# Designing a helical minibinder against CD94

How can a small protein cover oily side chains on another protein's surface while satisfying the polar groups among them? That is the problem at this site on the natural killer cell antigen CD94 from Cryptodira, where phenylalanines, leucine and isoleucine lie near charged residues and exposed backbone.

Target sequence: CPENWFPHGEKCYHFSTETRSWLESQKACCSSGSRLLLIENKEELVEQDFISPLAHSHWIGLSRDRTDKPWMWGNGTAFSTDHSLTGLQKGYMDGDCAFIIGGDLTSGPCNDAKRYICEQLVL

The starting binder has 76 residues and meets the site with two helices: SEPLTPEDEEARRHFIRQAAYIIRLLREEQARRKARGEPAQSDAEHREEIAQVERNAERGFERVLRRYRAERAAAQ

Folding the sequences together gives this model.
């Protein structure tokens, strides 16, 4: 993994120390050859039990275009309604960008400045 | 209570390492801001943020441990 990145499984994770809007966080991850944290499937959801607990109000790579549109990961995959991520299903739909606080997935206004988590594959 | 398996102990080590990683980043950022004369956390705020990382790591390990124990019970 690059310097100051945390290895877990087949990925490297970067926890930012600065805060940015969701869009600027996405750009910052991309500029380092990475992306905002994605949970692509159930196996990665289990892996996130190892990463997410220490996320303390951090943006991740899940957003929606509008309140009435589906939540989408940065790779174009739709958000799974698996029971383990039910926070967004309860109608707490303030804002169109997702973040993790205390290991729980929630949403907020995309222009809020938050820390963020980047991920990339181990090379 | 039930002793930790080697897999449980590896999960514990993971959270210790991850907490140490995050705490190091927080300490380096605080030191950098002070050295540059930029706004920084008070010492009390900084200590509280570090303590919160440690509590979150403990809770994260406890959650994984419960899942591991449940999986083992179901597999018998």
């Amino acid at each position: 993994c690059p310097e100051n990145w945390f290895p877990h499984g087949e990925k490297c994770y970067h926890f930012s120390t600065e805060t940015r809007s969701w869009l600027e966080s996405q750009k910052a991850c991309c500029s380092s050859g990475s992306r905002l944290l994605l949970i692509e499937n159930k196996e990665e959801l289990v892996e996130q039990d190892f990463i997410s607990p220490l996320a303390h109000s951090h943006w991740i790579g899940l957003s929606r275009d509008r309140t009435d549109k589906p939540w989408m990961w940065g790779n174009g995959t739709a958000f799974s309604t698996d029971h383990s991520l039910t926070g967004l299903q309860k109608g707490y739909m303030d804002g169109d960008c997702a973040f993790i606080i205390g290991g729980d997935l929630t949403s907020g206004p995309c222009n809020d400045a938050k820390r963020y988590i980047c991920e990339q594959l181990v090379l | 209570s039930e002793p930790l398996t080697p897999e449980d102990e590896e999960a514990r080590r993971h959270f210790i390492r991850q907490a140490a990683y995050i705490i190091r980043l927080l300490r380096e950022e605080q030191a950098r801001r002070k050295a540059r004369g930029e706004p920084a956390q008070s010492d009390a705020e900084h200590r509280e943020e570090i303590a919160q990382v440690e509590r979150n790591a403990e809770r994260g390990f406890e959650r994984v441990l419960r899942r591991y124990r449940a999986e083992r019970a179901a597999a018998q």

All structures and binding effects here are computed, and none has been tested by experiment. Each mutant is made from the best design so far and compared with it.

## Q18L

Binder Q18, in the first helix, rests on target F6 and L54 and hydrogen-bonds to the backbone of I51. Does binding rise with leucine here?

Yes, it is predicted to rise. Leucine gives up the hydrogen bond but packs against target F6, F15, I51 and L54, nonpolar surroundings that probably suit a hydrocarbon better than an amide. Binder R17 also reaches target F6, and binder H14 gains a hydrogen bond to target H8. Q18L is carried forward.

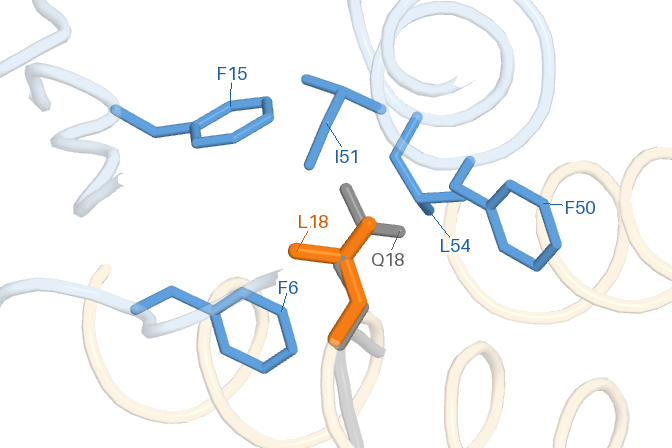
Q18L, with the old side chain gray, the new one orange, and target F6, F15, F50, I51 and L54 blue. Each close-up shows one of several predicted models, with close polar atoms joined by dashes; the text goes by what most predictions agree on, which may be fewer bonds.

## A11V

Binder A11, in the first helix, touches target F50. Can I order valine without worrying about losing binding?

Yes, modelled binding holds steady. Valine meets the same ring and finds no new partner, while binder H14 loses its hydrogen bond to target H8. Alanine stays.

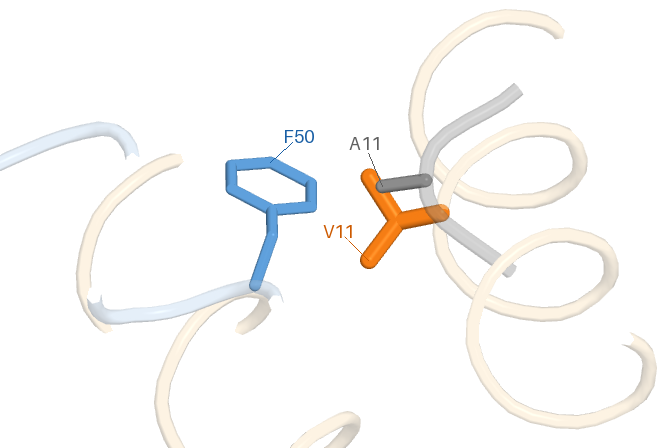
A11V beside target F50.

## R67W

Binder R67, in the second helix, forms a salt bridge with target D49. Does the tryptophan mutant outperform the best design so far?

No, they are predicted to perform alike. Tryptophan makes no lasting target contact, so the bridge seems to contribute little. Arginine stays.

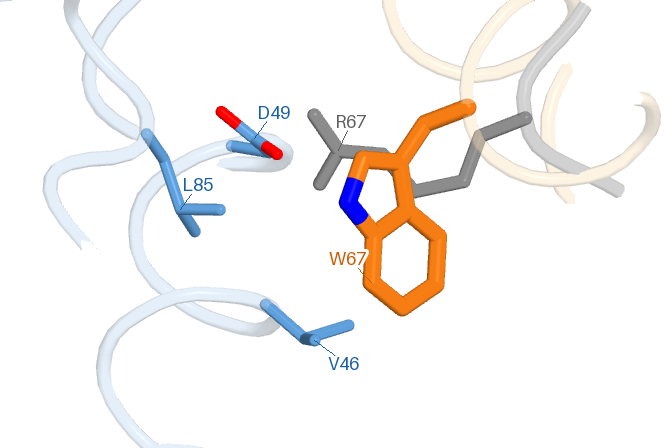
R67W with target V46, D49 and L85.

## R33M

Binder R33, in the first helix, has no stable contact with the target. Would I regret ordering methionine?

Not really; computed binding is about the same. Methionine finds no partner either, and is not kept.

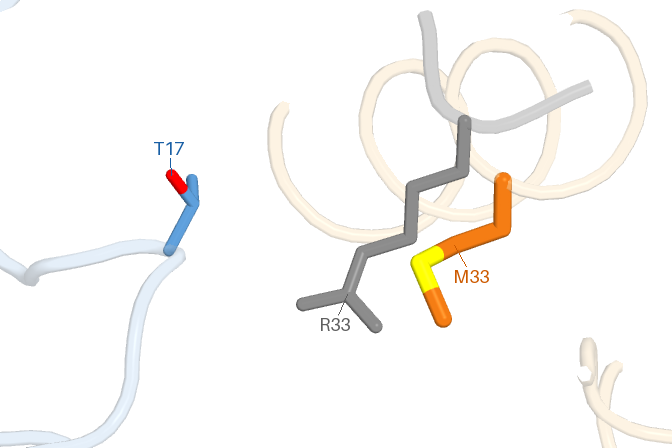
R33M with target T17.

## F15H

Binder F15, in the first helix, packs against target F50, P53 and L54. Does histidine increase binding, decrease it or leave it unchanged?

Predicted binding decreases sharply. Histidine still touches target F50 and hydrogen-bonds to the backbone of D49, but loses P53 and L54. Binder Q52 and N56 pick up target H56 and L54, respectively, without making up the loss. A smaller, polar ring probably covers this oily patch poorly. Phenylalanine stays.

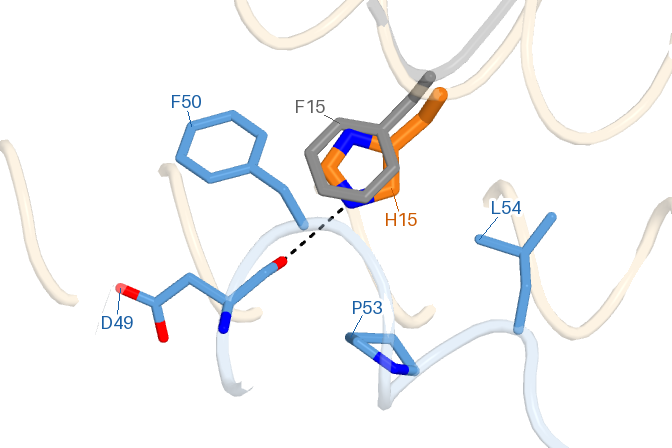
F15H with target D49, F50, P53 and L54.

## F15M

Does binding rise if methionine replaces the same binder ring against target F50, P53 and L54?

No, it falls steeply in the model. Methionine keeps target F50 and L54 but misses P53. Binder H14 loses its backbone hydrogen bond to target F50, binder A57 loses target L54, and binder L18 shifts from target F15 to F50. Together, the two substitutions suggest that this position needs phenylalanine's broad, rigid shape as well as its nonpolar character, so it stays.

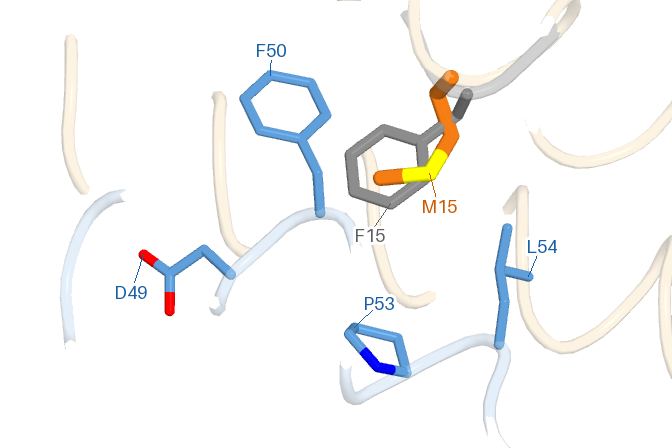
F15M with target D49, F50, P53 and L54.

## R33Q

Binder R33 has no regular partner on the target. Can I order glutamine there without losing binding?

Yes, binding is expected to hold. Glutamine also stays clear, which likely explains why charged, oily and neutral polar side chains fare alike here. Arginine remains.

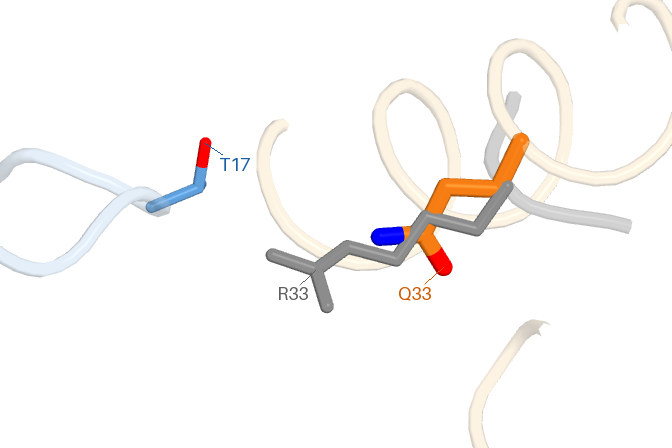
R33Q with target T17.

## L26M

Binder L26, in the first helix, only grazes target T17 and R115. Does methionine outperform it?

No, the predictions are similar. Methionine makes no persistent contact, and there was apparently little to lose. Leucine stays.

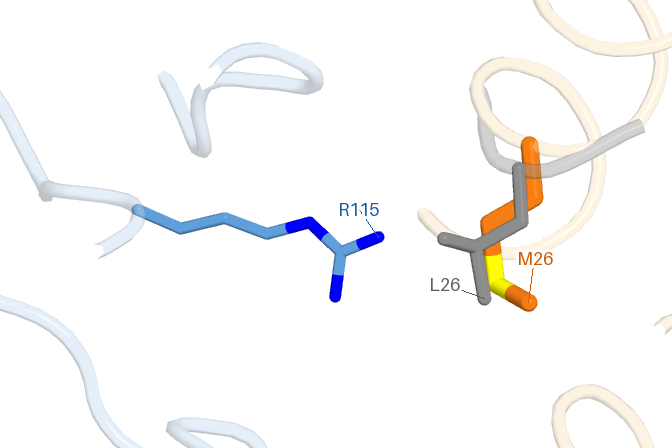
L26M with target R115.

## L18T

Binder L18 sits among target F6, F15, I51 and L54. Would I regret ordering threonine?

Probably; predicted binding gets worse. Threonine reaches only target F6 and L54. Binder H14 and R17 lose target F6, and binder F15 loses target P53, despite new contacts elsewhere by binder Y21 and Q52. A short, polar side chain seems to underfill the pocket and loosen nearby packing. Leucine stays.

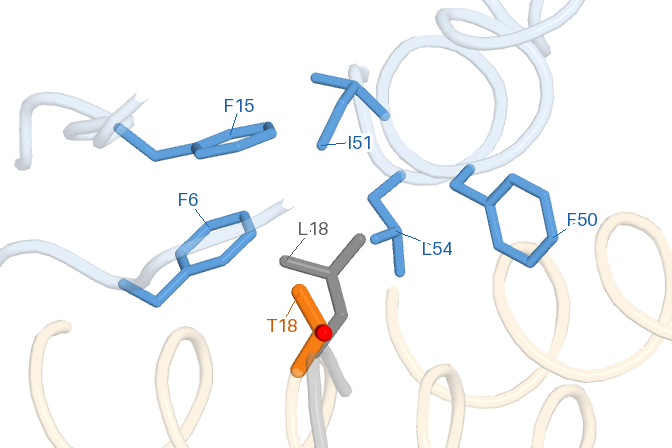
L18T with target F6, F15, F50, I51 and L54.

## Y21D

Binder Y21, in the first helix, lies against target N4, W5, F6 and F15 and hydrogen-bonds to the backbone of N4 and F15. Is binding increased, decreased or unchanged with aspartate?

It is essentially unchanged in the model. Aspartate retains only target F6. Binder Q52 gains target H56, while binder H14 loses its hydrogen bond to target H8. The contacts do not explain why so much can be lost so cheaply. Tyrosine stays.

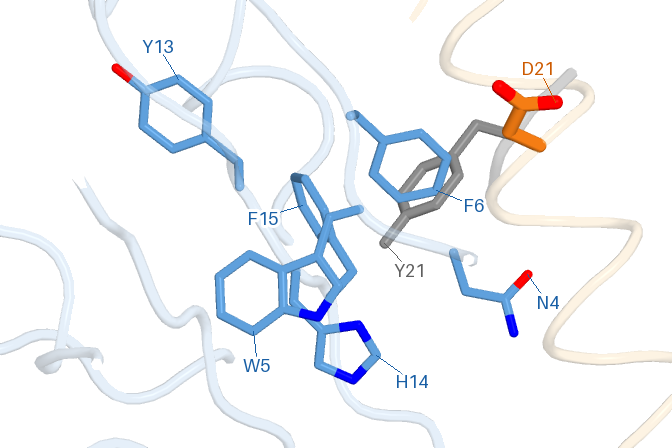
Y21D with target N4, W5, F6, Y13, H14 and F15.

## I22S

Binder I22, in the first helix, packs against target F15 and L54. Does binding rise with serine?

No, it is predicted to fall. Serine leaves target F15 and just brushes L54. Binder V53 gains target L54, and binder H14 loses its hydrogen bond to target H8. Serine is probably too small and polar to cover this surface, and isoleucine stays.

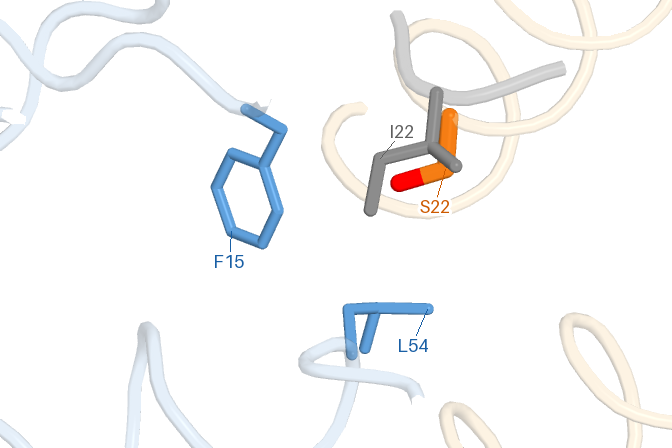
I22S with target F15 and L54.

## N56L

Binder N56, in the second helix, makes only glancing contact with target P53 and L54. Can I order leucine without worrying about binding?

Yes, the model expects binding to improve. Leucine packs against target L54 and H56, and binder Y21 gains a hydrogen bond to target H14. Replacing a loosely engaged amide with a hydrocarbon likely extends the nonpolar interface. N56L is carried forward alongside Q18L.

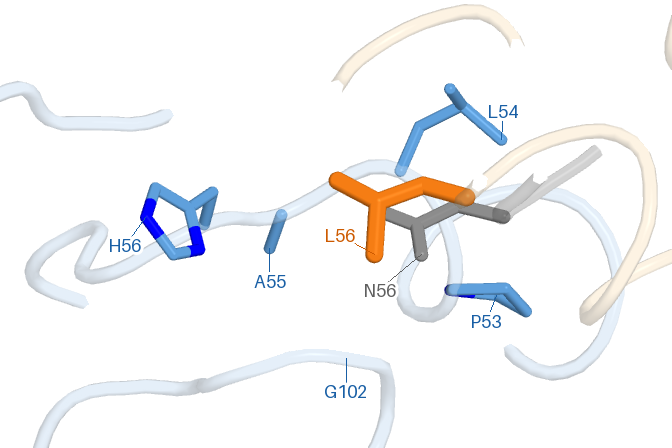
N56L with target P53, L54, A55, H56 and G102.

## L18W

In the best design so far, binder L18 contacts target F6, I51 and L54. Does the tryptophan mutant outperform it?

No, it is predicted to underperform by a wide margin. The binder cannot be placed reliably, so there are no new contacts to read. The double ring may simply be too large for the pocket. Leucine stays.

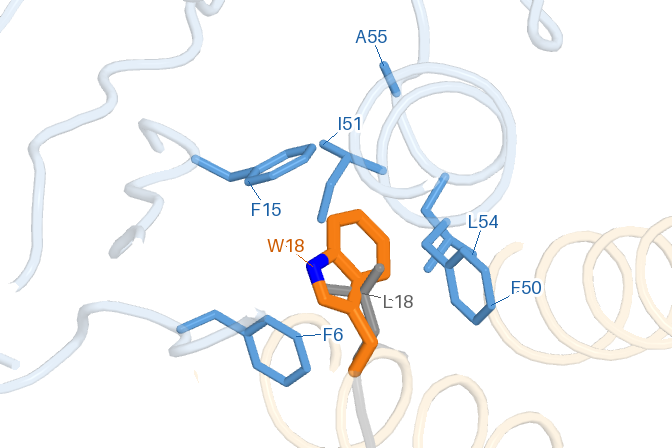
L18W with target F6, F15, F50, I51, L54 and A55.

## R63S

Binder R63, in the second helix, skims target G102, G103 and D104. Would I regret ordering serine?

Not really; predicted binding hardly moves. Serine has no sustained contact, suggesting that arginine's light touch adds little. The substitution is not kept.

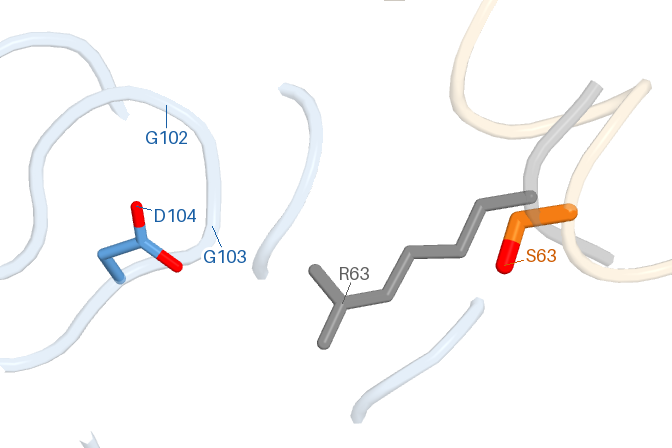
R63S with target G102, G103 and D104.

## E49A

Binder E49, in the second helix, forms a salt bridge with target R115. Does alanine increase binding, decrease it or leave it unchanged?

Computed binding decreases. Alanine makes no lasting target contact, binder Y21 loses its hydrogen bond to target H14, and binder L25 loses target N4. The charge pair may help hold this end of the binder in place. Glutamate stays.

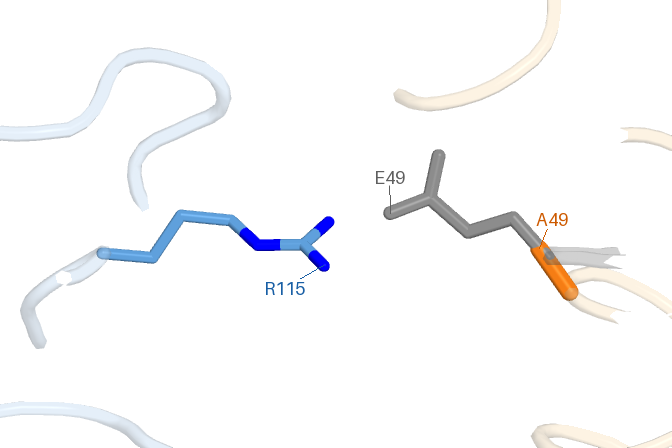
E49A with target R115.

## L18I

Binder L18 rests on target F6, I51 and L54. Does binding rise with its isomer, isoleucine?

No, it stays flat in the prediction. Isoleucine keeps those partners and adds target F15, while binder L56 loses target H56 and binder A57 loses target L54. Either medium-sized hydrocarbon seems to fit. Leucine stays.

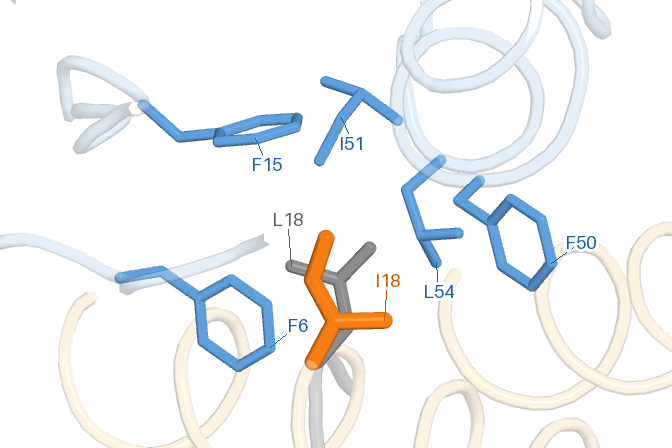
L18I with target F6, F15, F50, I51 and L54.

## The resulting design

The best design overall is Q18L/N56L. It is predicted to bind far better than the starting binder, and its interface is modelled with confidence.

Final sequence: SEPLTPEDEEARRHFIRLAAYIIRLLREEQARRKARGEPAQSDAEHREEIAQVERLAERGFERVLRRYRAERAAAQ

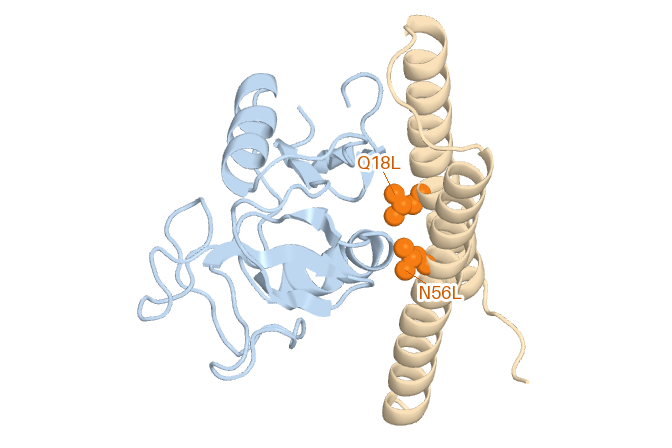
The whole final complex, with the target pale blue, the binder pale orange and the side chains that differ from the start as orange spheres.

## What this target wants from a binder

The predictions favor well-fitted nonpolar side chains around target L54. At binder position 15, they favor phenylalanine spanning target F50, P53 and L54 over histidine or methionine. At binder position 18, they favor leucine or isoleucine against target F6, I51 and L54; glutamine and threonine do worse, and tryptophan far worse. Binder I22 covers target F15 and L54 better than serine does, and leucine at binder position 56 extends the packing to target H56.

Of the two salt bridges, the predictions favor keeping binder E49 with target R115, whereas binder R67 with target D49 appears dispensable. Binder positions 11, 21, 26, 33 and 63 tolerate the substitutions tried. The changes to avoid, by these predictions, are small or polar side chains in the oily core, excess bulk at binder position 18, and loss of the glutamate facing target R115.